Researcher: The target is a ribosomal subunit interface protein from Candidatus Harrisonbacteria, possibly just one domain of it: MKINIKTKNFDLTPIIKEYVEEKIGSLSKLVEKYGDVIVDVEASKPSMHHNKGDKVFYAEANLDLPNKLLRAENSDFDIYVAINGVKDKLRQEILKYKDQQSDH

The starting binder is a nanobody, numbered sequentially rather than by an antibody scheme: EVQLQASGGGFVQPGGSLRLSCAASGYTFSTGVMGWFRQAPGKEREFVSAIFSGEPVITYYADSVKGRFTISRDNSKNTVYLQMNSLRAEDTATYYCAPLSPGGLGEKAEDYAYWGQGTQVTVSS

A model of the two together, with the target as the first chain:
């Protein structure tokens, strides 16, 4: 699994980079039979809003599998929670894709 | 109100071990990021380690402590631990724990809040 990471409106730090690689990389076993797949992760701080109800960070991942692009997104005040939510949602999409690929 | 209690410090010889604890009220460790920092006299607070929410459990360490220190948490006790092995004189400091503030990236002491009283660790022969 090759993990590409892009950030918008804040710097990609070593702690965030390692966190994304570990958290998203935890899915590699689920997709190992498809070869060296590519996942593109973006994290961003989309606005400077001061409203208490607005989430601060947005994260998304796009996983390129045979004949399908799987996508997940999540937002939170905590960037690490936003990324973990992306990982959980992407895991569910992978399991659904694998079920659609299996014989009865 | 968030309140933090760091404990478990003491005097230890070089090569020894200590286990620090950080208990919280008004904050749930399983949903956020907790960091350990240390401050020697005349120096700024220095990042030591962090533990992150969710599964798998992710941990991060400063290079100076990597391989010697282990951060962990017990969600049933709402407590974070720092197991310190192979202690050296340069590990002598007051150790603090703090949760990551909303919007913080987790690299600097200014990203964290609710600093409680620290616990003193002294490593001397």
């Amino acid at each position: 699994m090759k993990i590409n990471i892009k950030t918008k409106n804040f710097d990609l730090t070593p702690i965030i980079k390692e966190y994304v690689e570990e958290k998203i990389g935890s899915l590699s076993k689920l997709v190992e039979k498809y070869g060296d797949v590519i996942v593109d992760v973006e994290a961003s701080k989309p606005s400077m809003h001061h409203n208490k109800g607005d989430k601060v960070f947005y994260a998304e991942a796009n996983l390129d599998l045979p004949n399908k692009l799987l996508r997940a997104e999540n937002s939170d005040f905590d960037i690490y929670v936003a990324i973990n939510g992306v990982k959980d949602k992407l895991r569910q999409e992978i399991l659904k894709y694998k079920d659609q690929q299996s014989d009865h | 109100e968030v309140q933090l209690q760091a404990s478990g410090g003491g005097f230890v010889q070089p090569g020894g071990s200590l286990r620090l604890s950080c208990a919280a009220s008004g904050y749930t460790f399983s949903t956020g990021v907790m960091g350990w920092f240390r401050q020697a006299p005349g120096k700024e607070r220095e990042f030591v380690s962090a533990i992150f929410s969710g599964e798998p459990v992710i941990t991060y360490y400063a290079d100076s402590v990597k391989g010697r220190f282990t951060i962990s948490r017990d969600n049933s006790k709402n407590t974070v631990y720092l197991q310190m092995n192979s202690l050296r004189a340069e590990d002598t400091a007051t150790y603090y724990c703090a949760p990551l503030s909303p919007g913080g990236l987790g690299e600097k002491a200014e990203d964290y809040a609710y600093w409680g009283q620290g616990t003193q660790v002294t490593v001397s022969s």

How does it sit?

Modeller: Every structure here, and every gain, loss or tie, is computed rather than measured. CDR2 lies along a target helix, with binder Phe52 against target Ile15, Tyr19 and Tyr80, and binder Ile58 against Tyr19, Glu22 and Lys23. Binder Val33 and Leu100 also meet Tyr80, while framework Tyr60 meets Ile15 and Glu18. In CDR3, Leu105 reaches target Phe10, Ile16 and Phe57, and Gly103 makes a backbone hydrogen bond with Phe77 in a target loop.

Researcher: How does Leu105→Gln/Gly106→Ala in CDR3 change binding?

Modeller: It is predicted to erode binding severely, leaving no reliable pose. Leu105 sits among hydrophobic target side chains, and Gly106 grazes target Ile15. A polar amide may suit that patch poorly, or the added methyl may crowd the loop; the pair cannot tell us which.

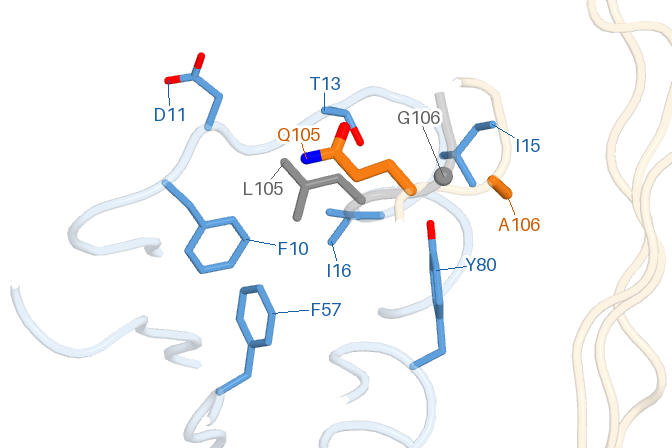
Leu105→Gln/Gly106→Ala, with old side chains in gray, new ones in orange and target residues, including Phe10, Ile15, Ile16 and Phe57, in blue. These views use one predicted model apiece and draw its polar contacts as dashes; the text counts only contacts that most of the models share.

Researcher: What is the expected affinity change for Gly106→Leu?

Modeller: A large predicted decrease, with no dependable placement. Although the glycine only brushes target Ile15, it may leave no room for a side chain, or allow a backbone bend that leucine resists.

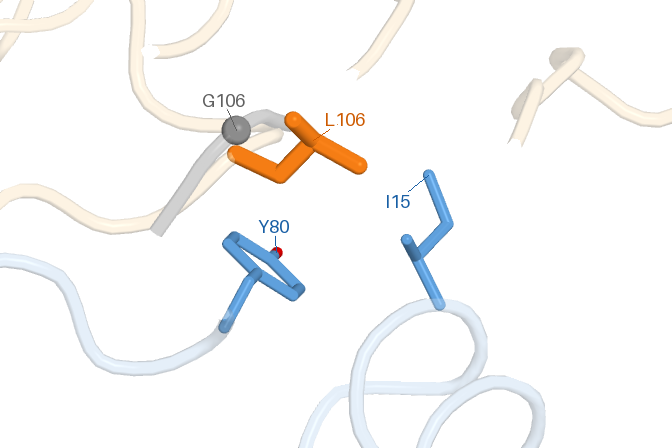
Gly106→Leu beside target Ile15 and Tyr80.

Researcher: Does Gly103→Tyr do anything to binding?

Modeller: Not really; it is computed to be neutral. The tyrosine keeps the backbone bond to target Phe77 and adds packing against Val56 and Phe77, without evident benefit. The starting design stays.

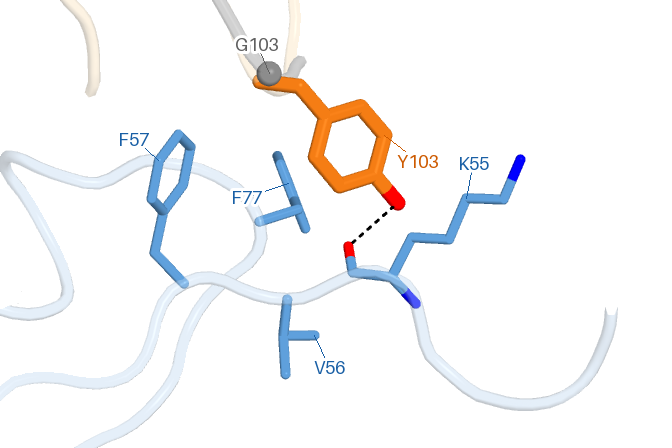
Gly103→Tyr near target Val56, Phe57 and Phe77.

Researcher: Would Phe52→Gly likely compromise the binder's hold?

Modeller: Yes, badly, according to the prediction, which finds no convincing pose. The ring bridges target Ile15, Tyr19 and Tyr80, so removing it probably leaves a cavity between the helices.

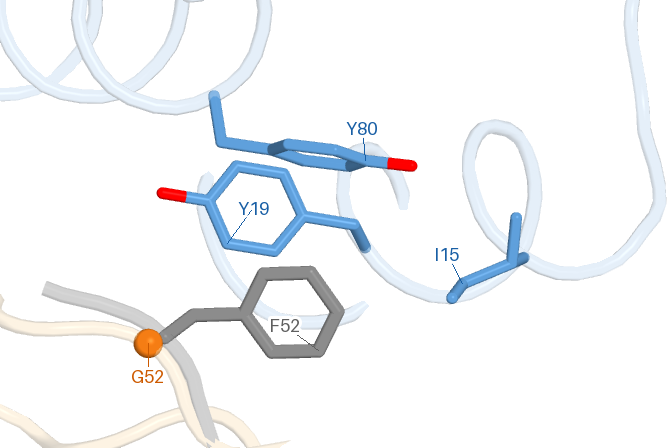
Phe52→Gly, laid onto the earlier design's pose, with target Ile15, Tyr19 and Tyr80.

Researcher: Is Gly104→Ser/Gly106→Leu expected to enhance or reduce affinity?

Modeller: It is expected to reduce it sharply, and the pose is uncertain. These glycines flank Leu105, lightly touching target Ile79 and Ile15 respectively. Leucine at 106 is already damaging alone, so we learn little about the serine.

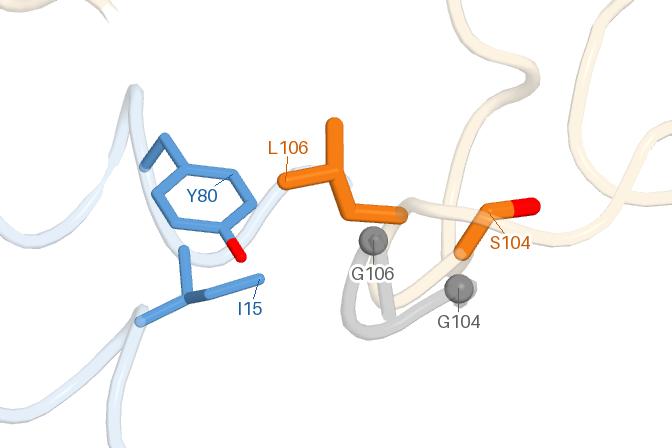
Gly104→Ser/Gly106→Leu with target Ile15 and Tyr80.

Researcher: How does Phe52→Leu affect binding?

Modeller: It boosts predicted binding and becomes the best design so far. Leucine keeps the ring's partners, target Ile15, Tyr19 and Tyr80. Binder Ser53 gains hydrogen bonds to Tyr19 and Asp78, and Leu105 reaches Thr13, though Pro56 leaves target Ser26. The smaller hydrophobic side chain may let CDR2 settle more comfortably.

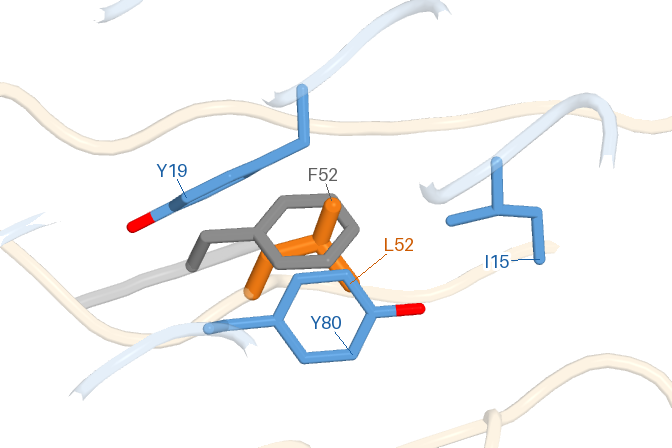
Phe52→Leu among target Ile15, Tyr19 and Tyr80.

Researcher: With Leu52 carried forward, what affinity change is expected for Gly103→Val?

Modeller: A large computed decrease. In this design the glycine's backbone bonds to target Lys45 and Phe77. Valine loses both bonds and merely skims that region, while Leu105 loses target Thr13. Since tyrosine is tolerated, branching close to the backbone is a likelier problem than size.

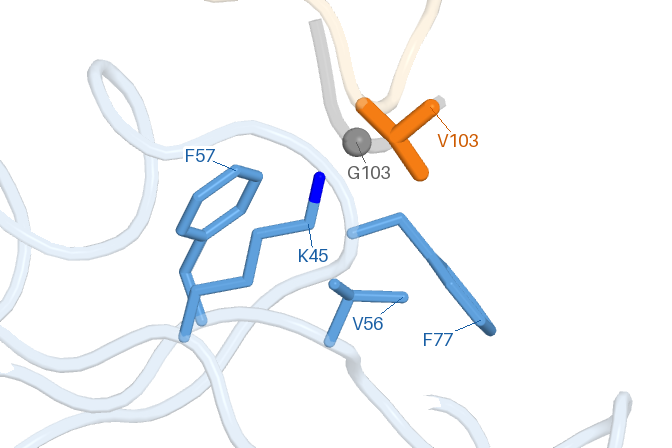
Gly103→Val near target Lys45, Val56, Phe57 and Phe77.

Researcher: Does Leu105→Ala make any difference?

Modeller: Yes, it greatly weakens modelled binding, and no trustworthy pose emerges. Alanine is presumably too short to fill the space leucine occupies among target Phe10, Thr13, Ile16 and Phe57.

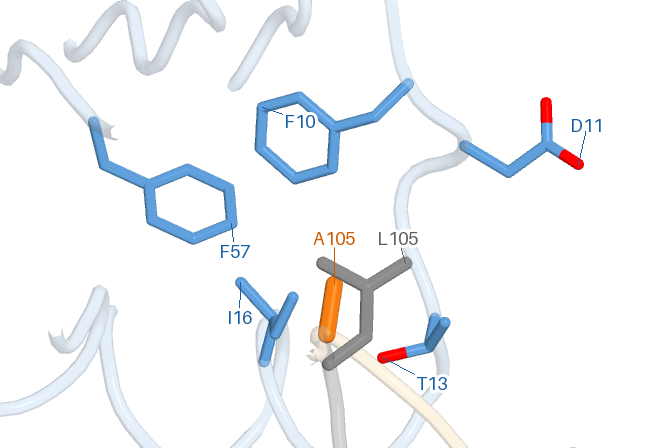
Leu105→Ala with target Phe10, Thr13, Ile16 and Phe57.

Researcher: Would Gly54→Val/Pro102→Arg compromise the hold?

Modeller: Yes, the predicted hold is far weaker, with no settled pose. Gly54 in CDR2 lies just within reach of target Tyr19, Lys23 and Asn84, while Pro102 in CDR3 rests against Phe77. Valine could strain one loop, or losing proline could loosen the other.

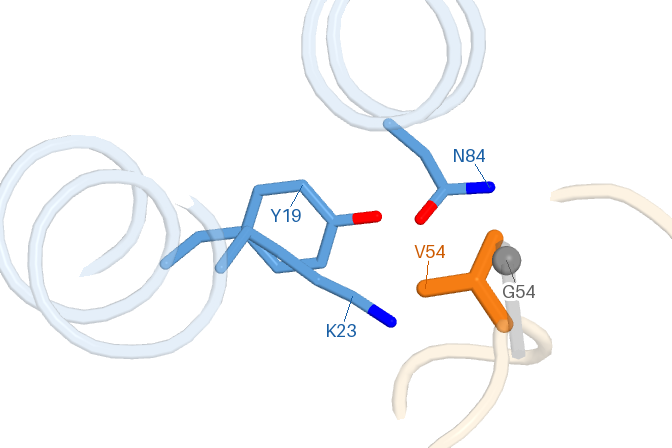
Gly54→Val near target Tyr19, Lys23 and Asn84.

Researcher: Is Glu55→Asp in CDR2 expected to be enhancing or reducing?

Modeller: It is expected to be neither, and is not kept. This position bonds to target Lys23 and Lys87 through backbone hydrogen bonds that survive the shortening. Leu105 loses target Thr13 at no apparent cost.

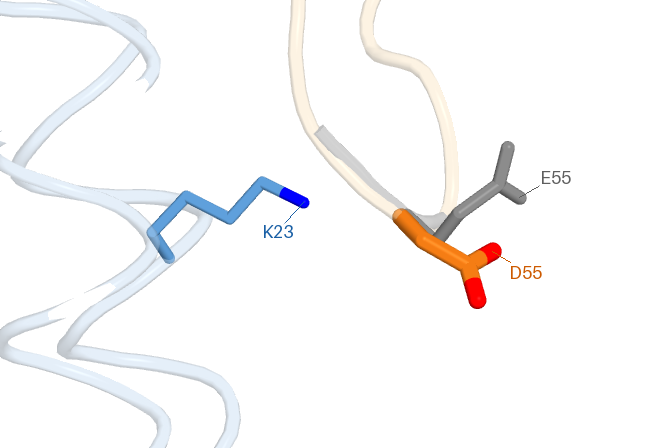
Glu55→Asp beside target Lys23.

Researcher: What does Gly106→Trp do to binding?

Modeller: It erodes predicted binding heavily, and the binder cannot be placed reliably. The glycine passes close to target Ile15 and Tyr80. As with leucine, the loop seems unable to accommodate bulk here.

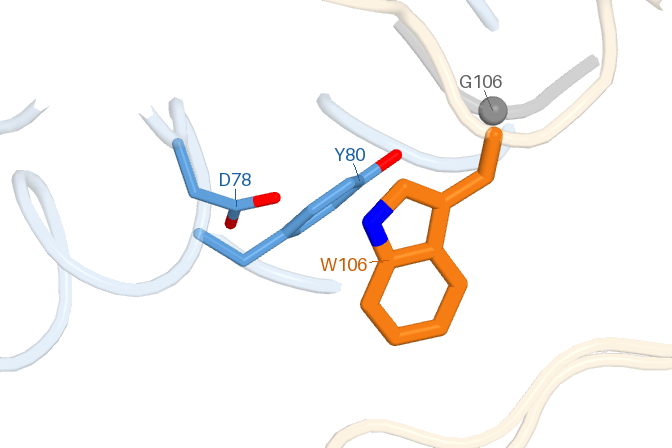
Gly106→Trp near target Asp78 and Tyr80.

Researcher: What affinity change is expected for Ile58→Leu?

Modeller: None to speak of in the predictions, so isoleucine stays. Both isomers lie against target Tyr19, Glu22 and Lys23, suggesting that this helix face accepts either shape.

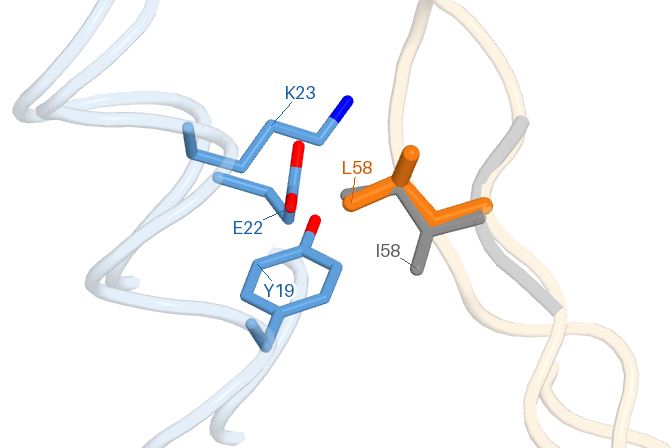
Ile58→Leu against target Tyr19, Glu22 and Lys23.

Researcher: Does Leu52→Phe/Leu100→Phe do anything?

Modeller: Yes, it weakens computed binding considerably. Phe52 keeps the leucine's partners, and Phe100 adds target Asp78 to its Tyr80 contact, but Ser53 loses its hydrogen bonds and Leu105 loses Thr13. Restoring Phe52 undoes an earlier gain; a second ring beside Tyr80 may add crowding.

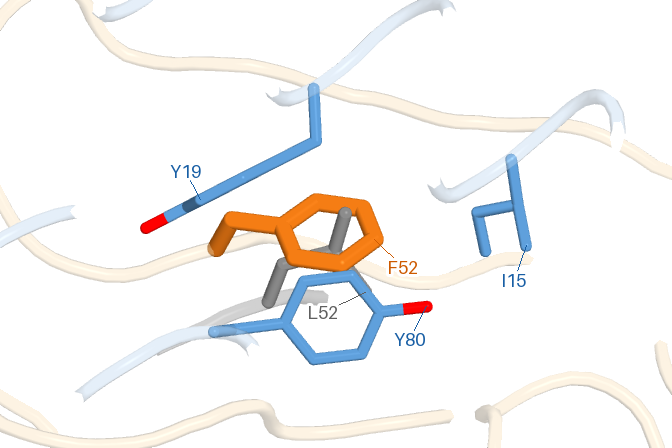
Leu52→Phe with target Ile15, Tyr19 and Tyr80.

Researcher: Would Leu52→Val compromise the hold?

Modeller: Yes, the modelled hold loosens greatly. Valine still meets target Tyr19 and Tyr80 but no longer Ile15. Ser53's bonds disappear, as does Glu55's to target Lys87, although Pro56 picks up Glu22. Valine looks too short to span the site.

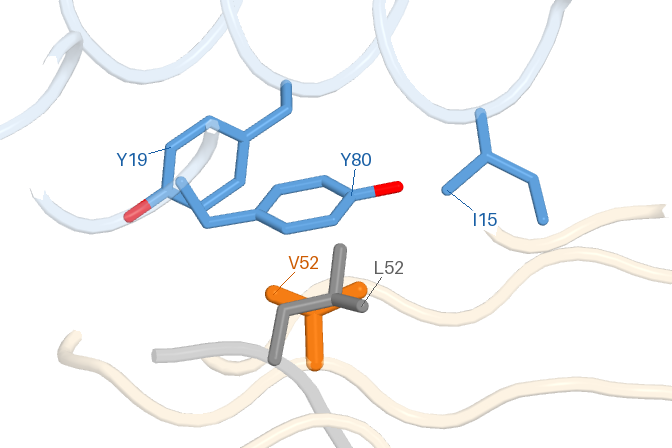
Leu52→Val among target Ile15, Tyr19 and Tyr80.

Researcher: Should Leu105→Asn/Glu107→Arg enhance or reduce affinity?

Modeller: It is expected to reduce it steeply, with no credible pose. Asparagine puts a polar group where leucine meets the hydrophobic patch, and arginine reverses a charge beside target Pro14 and Ile15. The first fits the other losses at 105, but either could contribute.

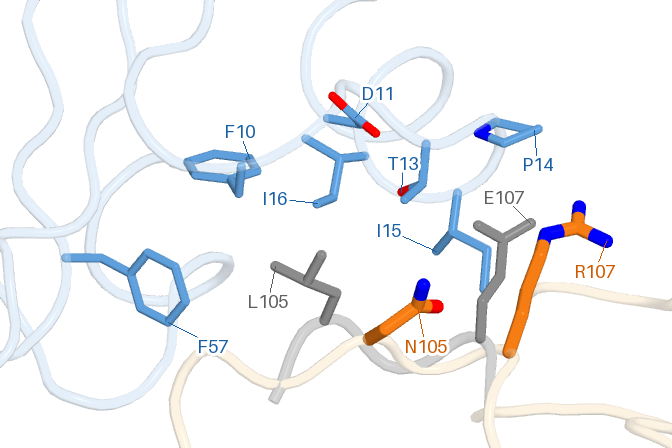
Leu105→Asn/Glu107→Arg, laid onto the earlier design's pose, with target Phe10, Pro14, Ile15, Ile16 and Phe57.

Researcher: How does Leu52→Phe/Gly103→Arg change binding?

Modeller: It lowers predicted binding. Arginine keeps the backbone bond to target Phe77 and touches Val56, but loses the bond to Lys45. With Phe52 back, Ser53's bonds vanish and Pro56 returns to target Ser26. That reversal could explain the drop without any harm from arginine.

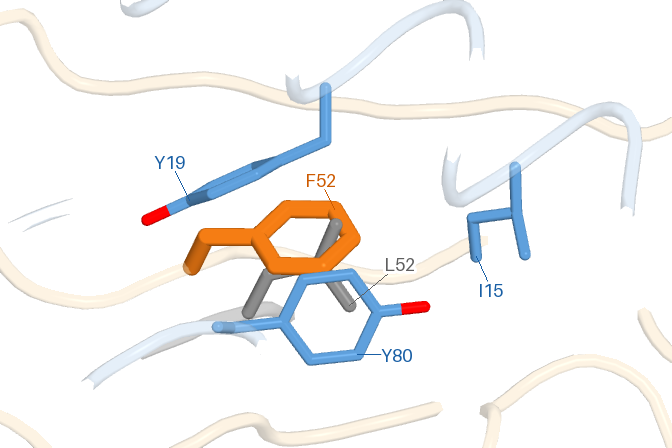
Leu52→Phe beside target Ile15, Tyr19 and Tyr80.

Researcher: What is the expected affinity change for Gly104→Val?

Modeller: A large predicted decrease, with the pose unresolved. The glycine makes only glancing contact with target Phe57 and Ile79, so its value may lie in shaping the turn that presents Leu105.

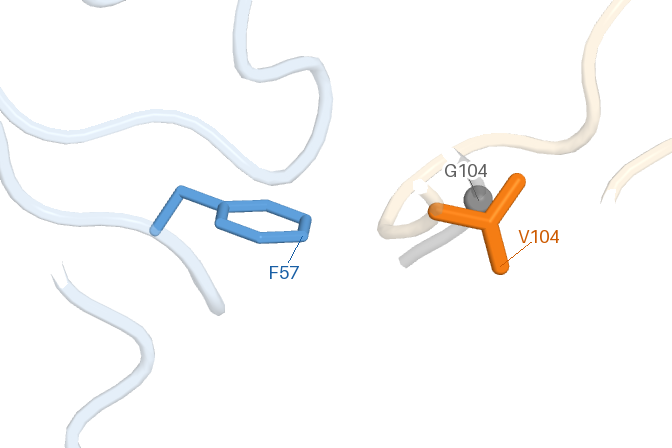
Gly104→Val near target Phe57.

Researcher: Does Leu52→Phe/Ile58→Leu alter binding at all?

Modeller: Yes, it weakens it in the predictions. Both positions keep their partners, but Ser53 loses its bonds and binder Tyr60 leaves target Pro14. Because Ile58→Leu alone is neutral, Phe52 is the likelier cause.

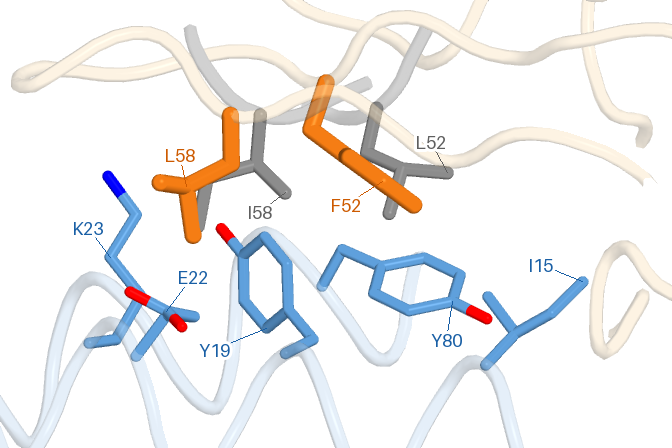
Leu52→Phe/Ile58→Leu with target Ile15, Tyr19, Glu22, Lys23 and Tyr80.

Researcher: Would Gly54→Asp/Leu105→Met compromise the hold?

Modeller: Unlikely; the predicted hold tightens, and both substitutions are kept. Methionine retains target Phe10, Ile16 and Phe57 and the backbone bond to Tyr80, though not Thr13. Asp54 trades the glycine's faint contacts for no stable partner. Ser53 switches from target Tyr19 and Asp78 to Lys23, Pro56 gains Lys23 and Ser26, and Glu55 loses Lys87. Flexible methionine may fit better, or aspartate may reshape CDR2 near the target's lysines, but neither can be credited alone.

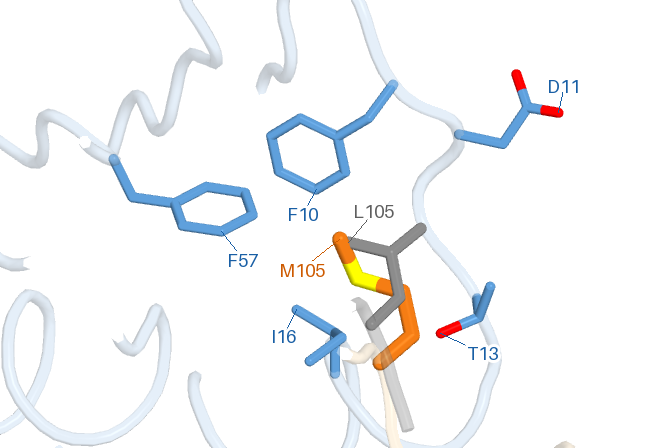
Leu105→Met with target Phe10, Thr13, Ile16 and Phe57.

Researcher: Which design is best overall?

Modeller: The one carrying Phe52→Leu/Gly54→Asp/Leu105→Met. Its predicted binding is far better than the start's, with moderate confidence in the interface. Its sequence is: EVQLQASGGGFVQPGGSLRLSCAASGYTFSTGVMGWFRQAPGKEREFVSAILSDEPVITYYADSVKGRFTISRDNSKNTVYLQMNSLRAEDTATYYCAPLSPGGMGEKAEDYAYWGQGTQVTVSS

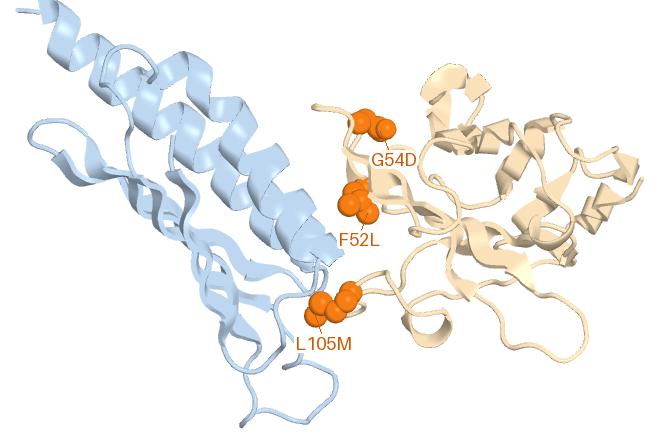
The whole final complex, with the target pale blue, the binder pale orange and side chains that differ from the start as orange spheres.

Researcher: What does this target want from a binder?

Modeller: The predictions favor two well-fitted hydrophobic anchors. Binder position 52 bridges target Ile15, Tyr19 and Tyr80, where leucine beats phenylalanine, while valine and glycine fare far worse. Position 105 suits leucine or methionine against target Phe10, Ile16 and Phe57; alanine and the designs with polar amides there do poorly.

Around these anchors, the predictions favor glycine at binder positions 104 and 106, and a residue at 103 that keeps the backbone bond to target Phe77, as glycine and tyrosine do. Either isoleucine or leucine serves at 58, and either acidic residue at 55. The things to avoid are shortened anchors, valine at 103 and bulk on either side of 105.